The target was a DUF3077 domain-containing protein from Pseudomonas.

Target sequence: MPTNADLMATPYTPNTLYMANPNADTEFLLADASETLGSATVMLNNHAAQVEGTHRKTLQGIAQVVMVAEMAVNRVLDRLVPTE

Starting minibinder sequence: PPDPATRELRAVRRPRPDGTTATVLEYLVDGEPKFELEIADADDPELERLIMGDPEIRRALIIAFAILAQ

This is the structural model for those sequences.
Amino acid sequence: MPTNADLMATPYTPNTLYMANPNADTEFLLADASETLGSATVMLNNHAAQVEGTHRKTLQGIAQVVMVAEMAVNRVLDRLVPTE
Amino acid sequence: PPDPATRELRAVRRPRPDGTTATVLEYLVDGEPKFELEIADADDPELERLIMGDPEIRRALIIAFAILAQ
């Protein structure tokens, strides 16, 4: 059974941990950006498949620009988050 | 950290010296252009709608252009 001191302790929250470790906040934001960029790459390529000609090539080119940004984000994430 | 700057993506028409007009996606921070990408060598409202009409694509492009402007 927890003591009165345990019950009166300030609740810990994940936001407090991120504020104490600024790399953890950076990792979260970059992971969110990476997912956003990856989803947009898929959406742009899906749109490109529904059109022809110059619009298709342009949408594919924009998807490539987004994918380059995603790769840059992932490279930074690899430096911040151990993969082993 | 301080409040983030105002970041926006807009589609603009850019006249060229030969008299033609390009459609360009422009990324701005606090009103200052930081990155741009030409998406058409003419006025192309259908292409603009396909790109700028989807809020998830707009958000992703703001993120991508912010990274590429570094």
């Amino acid at each position: 059974m927890p003591t009165n001191a345990d019950l009166m302790a300030t609740p810990y929250t994940p936001n407090t941990l991120y504020m104490a470790n600024p790399n953890a906040d950076t990792e979260f934001l970059l992971a969110d950006a990476s997912e956003t960029l990856g989803s947009a790459t898929v959406m742009l390529n899906n749109h490109a498949a529904q059109v022809e000609g110059t619009h298709r090539k342009t949408l594919q080119g924009i998807a490539q620009v987004v994918m380059v940004a995603e790769m840059a984000v992932n490279r930074v994430l690899d430096r911040l988050v151990p993969t082993e | 950290p301080p409040d983030p700057a105002t970041r926006e993506l807009r589609a603009v028409r850019r006249p060229r010296p030969d008299g033609t007009t390009a459609t360009v996606l422009e990324y701005l921070v606090d009103g200052e252009p930081k990155f741009e990408l030409e998406i058409a060598d003419a006025d192309d409202p259908e292409l603009e709608r396909l790109i700028m009409g989807d809020p998830e694509i707009r958000r992703a492009l703001i993120i991508a252009f912010a990274i590429l402007a570094q």

All structures and outcomes described here were computed, by predicting each complex and scoring its interface, rather than measured.

## Mutant 1

The binder change Glu56Ile scored far above the starting design. In helix 2, Glu56 had rested against target Met43; isoleucine kept that contact and also reached target Ala40. This nonpolar patch probably suited a hydrocarbon side chain better than a carboxylate.

Elsewhere, binder Leu37, Leu50 and Ala60 gained contacts with target Ile62, His47 and Leu37, respectively. Binder Ile39 lost its backbone hydrogen bond to target Thr58 and its contact with target Ile62, and binder Asp44 stopped packing against target His55. This mutant became the reference, the design on which further changes were made.

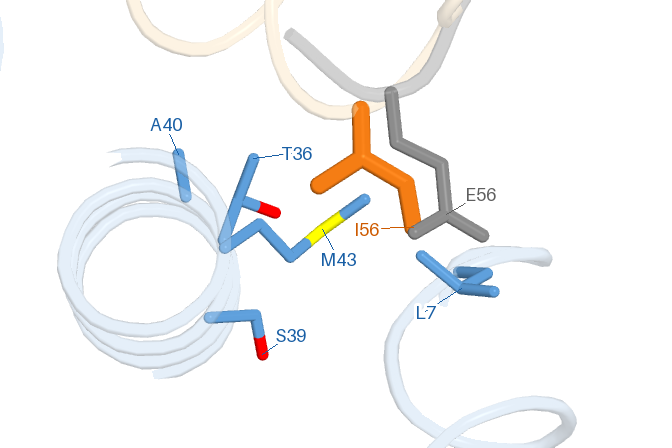
Glu56Ile beside target Thr36, Ser39, Ala40 and Met43, with the old side chain in gray, the new one in orange and target residues in blue. Here and below, any dashes link polar atoms that lie close in one sampled model; the discussion ignores those that don't recur across predictions.

## Mutant 2

Ile39Val/Asp44Asn/Leu50Met/Ala64Ile scored below the reference and was dropped. The binder sat differently on the target. In strand 3, position 39 left target Thr58 and only grazed Gly61, Gln64 and Val65, while the hydrogen bond from loop position 44 moved from target His55 to Thr58. Position 50 in helix 1 exchanged target His47 for Ile62, and Ile64 in helix 2 lay against target Val68, Ala69 and Ala72. No single change could be blamed for the shift.

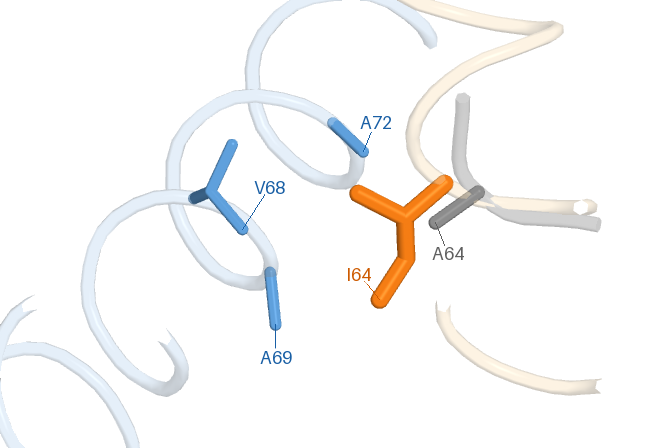
Ala64Ile near target Val68, Ala69 and Ala72, with the old binder superposed on the new pose.

## Mutant 3

Asp44Leu/Leu50Lys/Ile57Val/Ala60Val was predicted to be severely damaging. The binder could not be placed reliably, so only the old contacts offered clues. Leucine could not reproduce the side-chain hydrogen bonding of Asp44, whose partner had been target His55, and lysine put a charge near target His47. In helix 2, Ile57Val shortened a side chain touching target Met43 and Leu44, while Ala60Val enlarged one facing target Thr36 and Leu37. Any of these might have contributed.

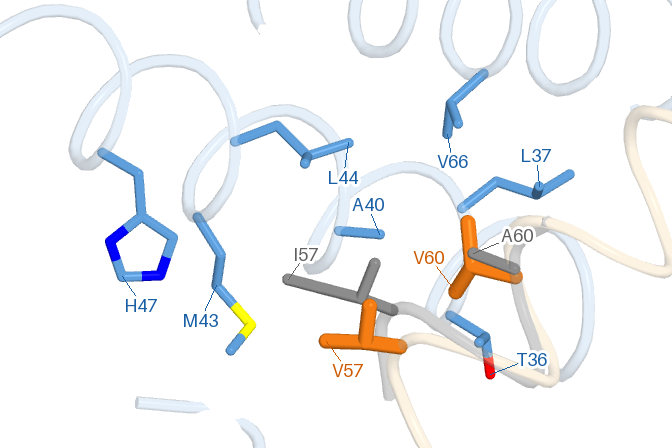
Ala60Val and Ile57Val overlaid on the earlier pose, among target Thr36, Leu37, Met43 and Leu44.

## Mutant 4

Ala5Pro scored below the reference and was not kept. Neither residue at this loop position made a lasting contact with the target. Elsewhere, binder Asp44 gained packing against target His55, and binder Ile51 replaced binder Leu37 against target Ile62. Proline restricts the backbone, but these contacts did not explain the decline.

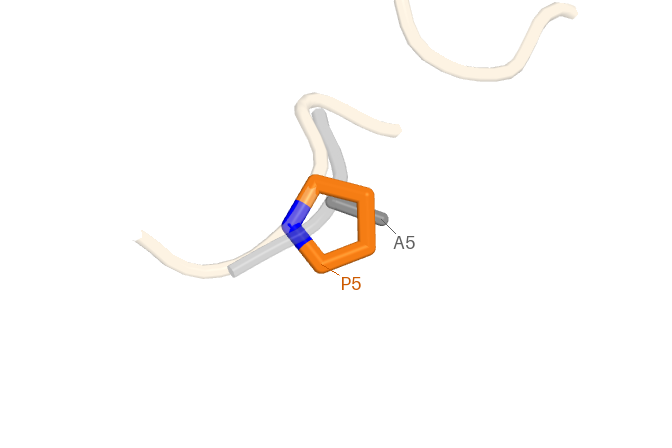
Ala5Pro, with the old binder aligned to the new pose and no target residue close enough to draw.

## Mutant 5

Leu47Phe/Ile56Ala/Ala60Val/Ile63Val scored far below the reference, and no dependable arrangement of the complex emerged. Leu47 in helix 1 had nestled among target His55, Thr58 and Leu59, where an aromatic ring might not have fitted. Ile56Ala removed carbon facing target Ala40 and Met43, and Ile63Val did so beside target Ala33, Thr36 and Leu37. Ala60Val again added bulk, though its own effect could not be separated from the rest.

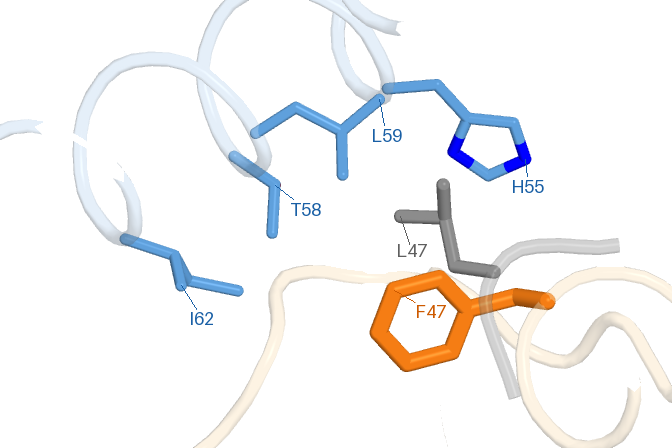
Leu47Phe placed on the earlier pose, beside target His55, Thr58, Leu59 and Ile62.

## Mutant 6

Ala5Pro/Glu46Lys/Leu50Ile/Arg59Lys was predicted to be advantageous and became the new reference, with Glu56Ile retained. In helix 1, Glu46 had only brushed target Val51 and His55, whereas Lys46 packed against that histidine. Ile50 kept the contact with target His47 and added target Leu59. In helix 2, Lys59 preserved arginine's salt bridge to target Asp32, along with its hydrogen bond and packing to target Thr36.

Pro5 still had no steady target contact and had been damaging alone. The added helix 1 packing was therefore a plausible source of the gain, although no change was isolated as the cause.

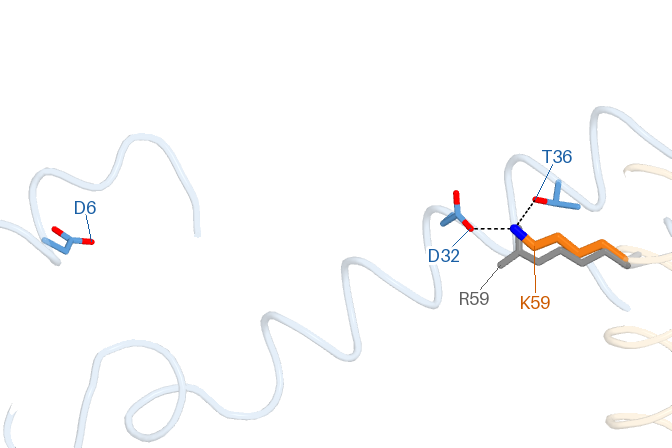
Arg59Lys with target Asp6, Asp32 and Thr36.

## Mutant 7

The single change Ile50Val scored far below the new reference. Ile50 had touched target His47 and Leu59, and with valine the binder's position became uncertain. Valine keeps isoleucine's branching and nonpolar character but is one carbon shorter, which suggested that reach mattered at this position.

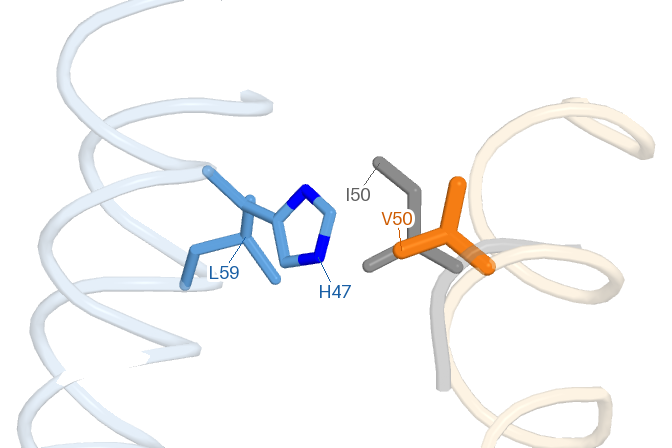
Ile50Val mapped onto the earlier pose, next to target His47 and Leu59.

## Mutant 8

Asp3Ser was predicted to be tolerated, scoring about level with the reference. Neither side chain at this loop position engaged the target consistently, which probably explained why removing the charge mattered little. The reference kept Asp3.

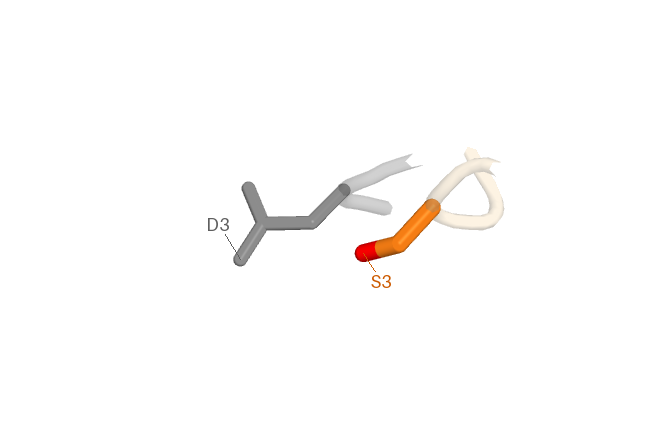
Asp3Ser, with no target residue near enough to be shown.

## Mutant 9

For Ile39Val/Leu47Ile/Ile50Val/Lys59Glu, the predicted effect was strongly damaging, and the complex had no trustworthy geometry. Lys59Glu put a negative charge where a positive one had paired with target Asp32. Ile39Val shortened the side chain lying on target Thr58, and Leu47Ile moved a branch point beside target His55, Thr58 and Leu59. Since Ile50Val alone had been very damaging, the cost of the other changes remained unknown.

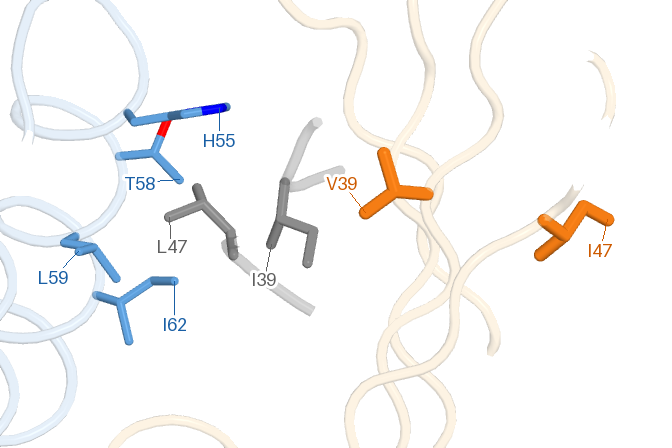
Leu47Ile and Ile39Val set on the earlier pose, with target His55, Thr58, Leu59 and Ile62.

## Mutant 10

With Ala40Phe, the binder scored below the reference. Ala40 in strand 3 had made only glancing contact with target His55, and phenylalanine found no steady partner on the target. The larger side chain thus added no packing, though the contacts gave no clear reason for the decline.

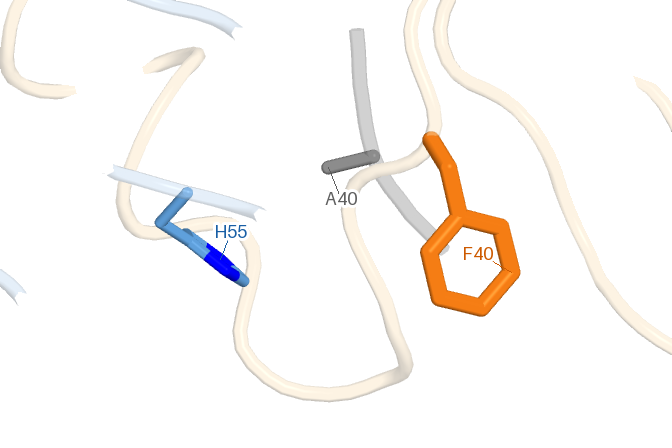
Ala40Phe near target His55.

## Mutant 11

Pro5Ala/Ile50Leu/Ile56Glu/Ile62Glu scored far below the reference. Binder positions 5 and 62 had no stable target contact before or after, Leu50 still reached target His47 and Leu59, and binder Ala64 gained a contact with target Val66. Glu56 kept target Met43 but lost Ala40. That reversal was the likeliest cause, because the opposite change alone had brought a large gain in mutant 1, but the others might have added to the loss.

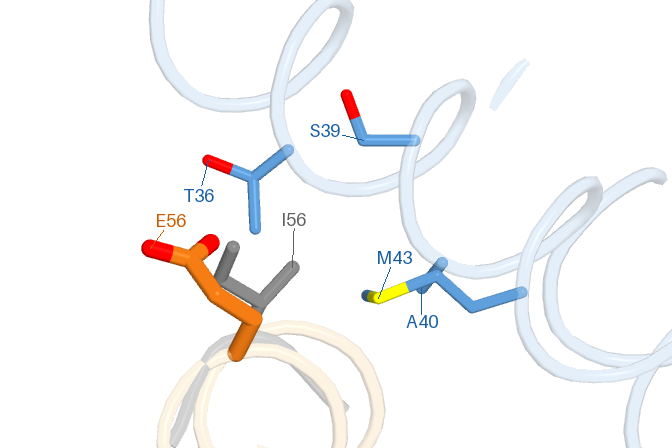
Ile56Glu facing target Thr36, Ser39, Ala40 and Met43.

## Mutant 12

Ile39Leu/Ile51Leu/Asp54Glu/Leu68Tyr was predicted to be highly damaging and gave no reliable placement. Binder Ile39 and Ile51 had rested on target Thr58 and Leu59, respectively, and leucine offered the same volume in a different shape. Loop residue Asp54 and helix 2 residue Leu68 had only skimmed target Met43 and Val65, respectively, and both became larger. Altered branching or added bulk could each have been responsible.

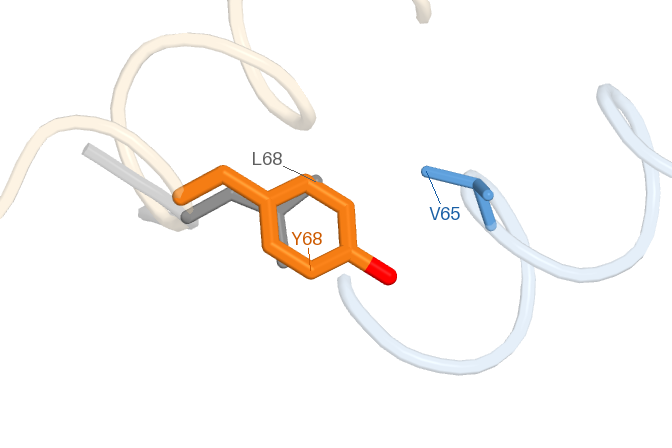
Leu68Tyr superposed on the earlier pose, beside target Val65.

## Mutant 13

On its own, Leu61Asn scored far below the reference. Leu61 in helix 2 had packed against target Ile62, and the mutant could not be positioned with confidence. Asparagine's polar amide is costly to bury without hydrogen-bond partners, so the change probably disrupted a hydrophobic contact, and perhaps the binder's own packing too.

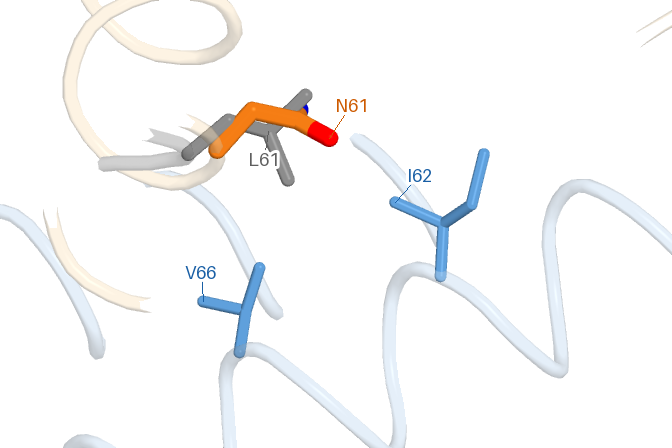
Leu61Asn shown in the earlier pose, with target Ile62 and Val66.

## Mutant 14

Lys46Gln/Asp54Arg/Ala60Thr/Leu68Met was predicted to be very damaging, leaving the binding arrangement unresolved. The changes replaced the lysine lying against target His55, reversed a charge near target Met43 and altered a marginal contact with target Val65. Ala60Thr might also have crowded target Thr36 and Leu37. Like valine in mutants 3 and 5, however, threonine came with other changes, so a size limit at position 60 was only a possibility.

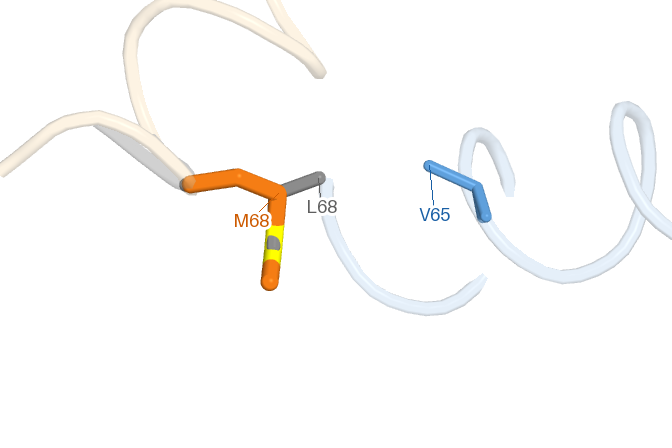
Leu68Met overlaid on the earlier pose, near target Val65.

## Mutant 15

Ile50Ser scored far below the reference. Serine still touched target His47 but no longer reached target Leu59, and binder Lys46 lost its packing against target His55. Together with Ile50Val, this suggested that position 50 needed a nonpolar side chain long enough to span target His47 and Leu59.

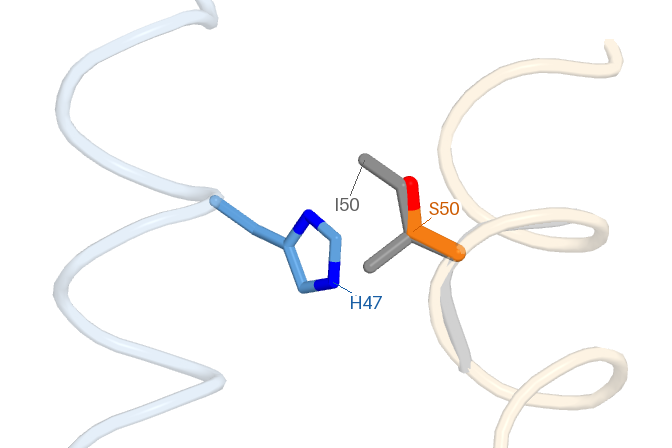
Ile50Ser beside target His47, with the old binder fitted onto the new pose.

## Mutant 16

The strand 3 change Leu37Trp was predicted to be severely damaging. Binder Leu37 had lain against target Ile62, and with tryptophan no convincing pose was found. Both residues are hydrophobic, so the likely difficulty was fitting a large, rigid indole into the space that leucine had occupied.

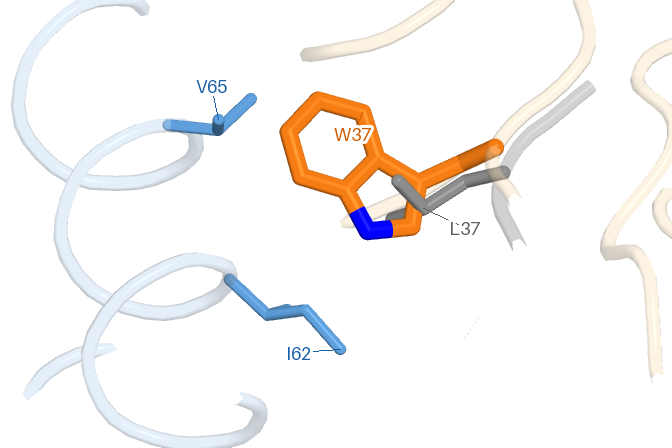
Leu37Trp placed on the earlier pose, next to target Ile62 and Val65.

## Mutant 17

Ala64Ile, this time alone, scored far below the reference. Alanine had lightly touched target Leu37, Val65, Val66 and Ala69, and isoleucine packed against them all. Binder Ile56 also gained target Ser39. However, binder Leu37, Ile39 and Ile51 lost their contacts with target Ile62, Thr58 and Leu59, respectively. The larger side chain seemed to act as a wedge, gaining local packing at the expense of strand 3 and helix 1.

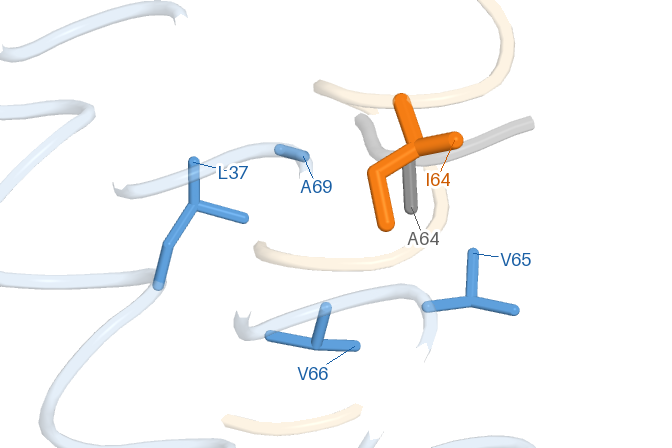
Ala64Ile among target Leu37, Val65, Val66 and Ala69.

## Mutant 18

Leu47Val/Ile50Ala/Lys59Ala/Ile63Ala was predicted to be strongly damaging, and the binder had no well-defined place on the target. Every change shortened an interface side chain. Leu47 and Ile50 had together covered target His47, His55, Thr58 and Leu59, Lys59 had paired with target Asp32, and Ile63 had contacted target Ala33, Thr36 and Leu37. Lost packing and charge pairing were plausible causes, but their shares could not be separated.

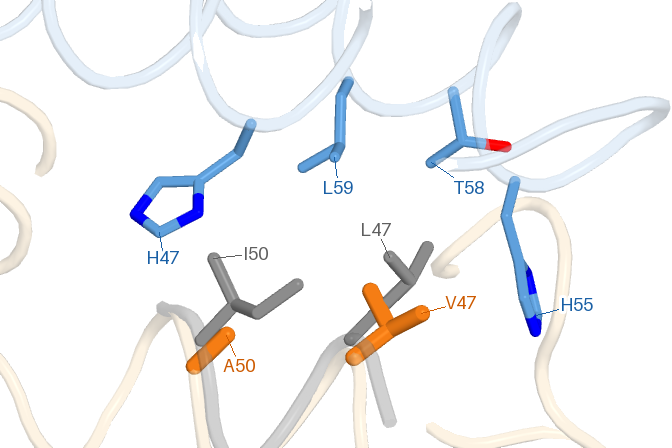
Leu47Val and Ile50Ala mapped onto the earlier pose, with target His47, His55, Thr58 and Leu59.

## The resulting design

Mutant 6 was the best overall. It carried Ala5Pro/Glu46Lys/Leu50Ile/Glu56Ile/Arg59Lys relative to the start, scored far above it and had a confidently predicted interface.

Final binder sequence: PPDPPTRELRAVRRPRPDGTTATVLEYLVDGEPKFELEIADADDPKLERIIMGDPIIRKALIIAFAILAQ

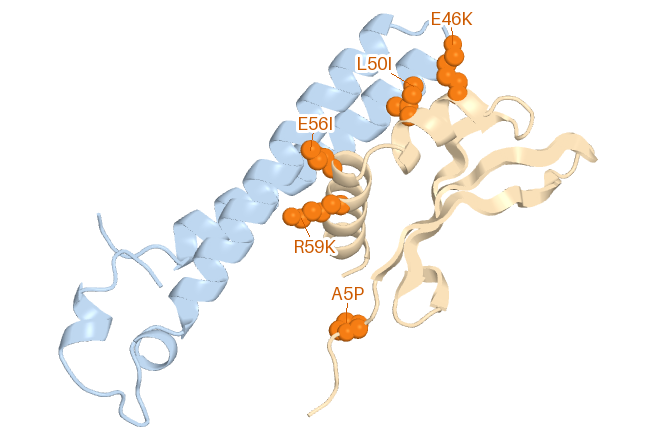
The whole final complex, with the target in pale blue, the binder in pale orange and side chains that differ from the start as orange spheres.

## What the target favored

The predictions favored a mostly aliphatic binder surface fitted to the target's helices. The clearest evidence came from single changes: isoleucine at binder position 56 against target Ala40 and Met43, a long enough nonpolar residue such as isoleucine at 50 against target His47 and Leu59, and leucines at 37 and 61 against target Ile62. Position 64 did best as a small alanine.

Binder Ile39, Leu47, Ile51, Ile57, Ala60, Ile63 and Ile67 completed the nonpolar surface. The favored design also had a positive residue at 59 for target Asp32 and Thr36, and both Asp44 and Lys46 at target His55. None of these positions was changed alone, so their preferences were less certain.

The predictions argued against shortening binder position 50, putting glutamate at 56 or asparagine at 61, and adding bulk at 37, 40 or 64, even where a larger side chain made new contacts of its own.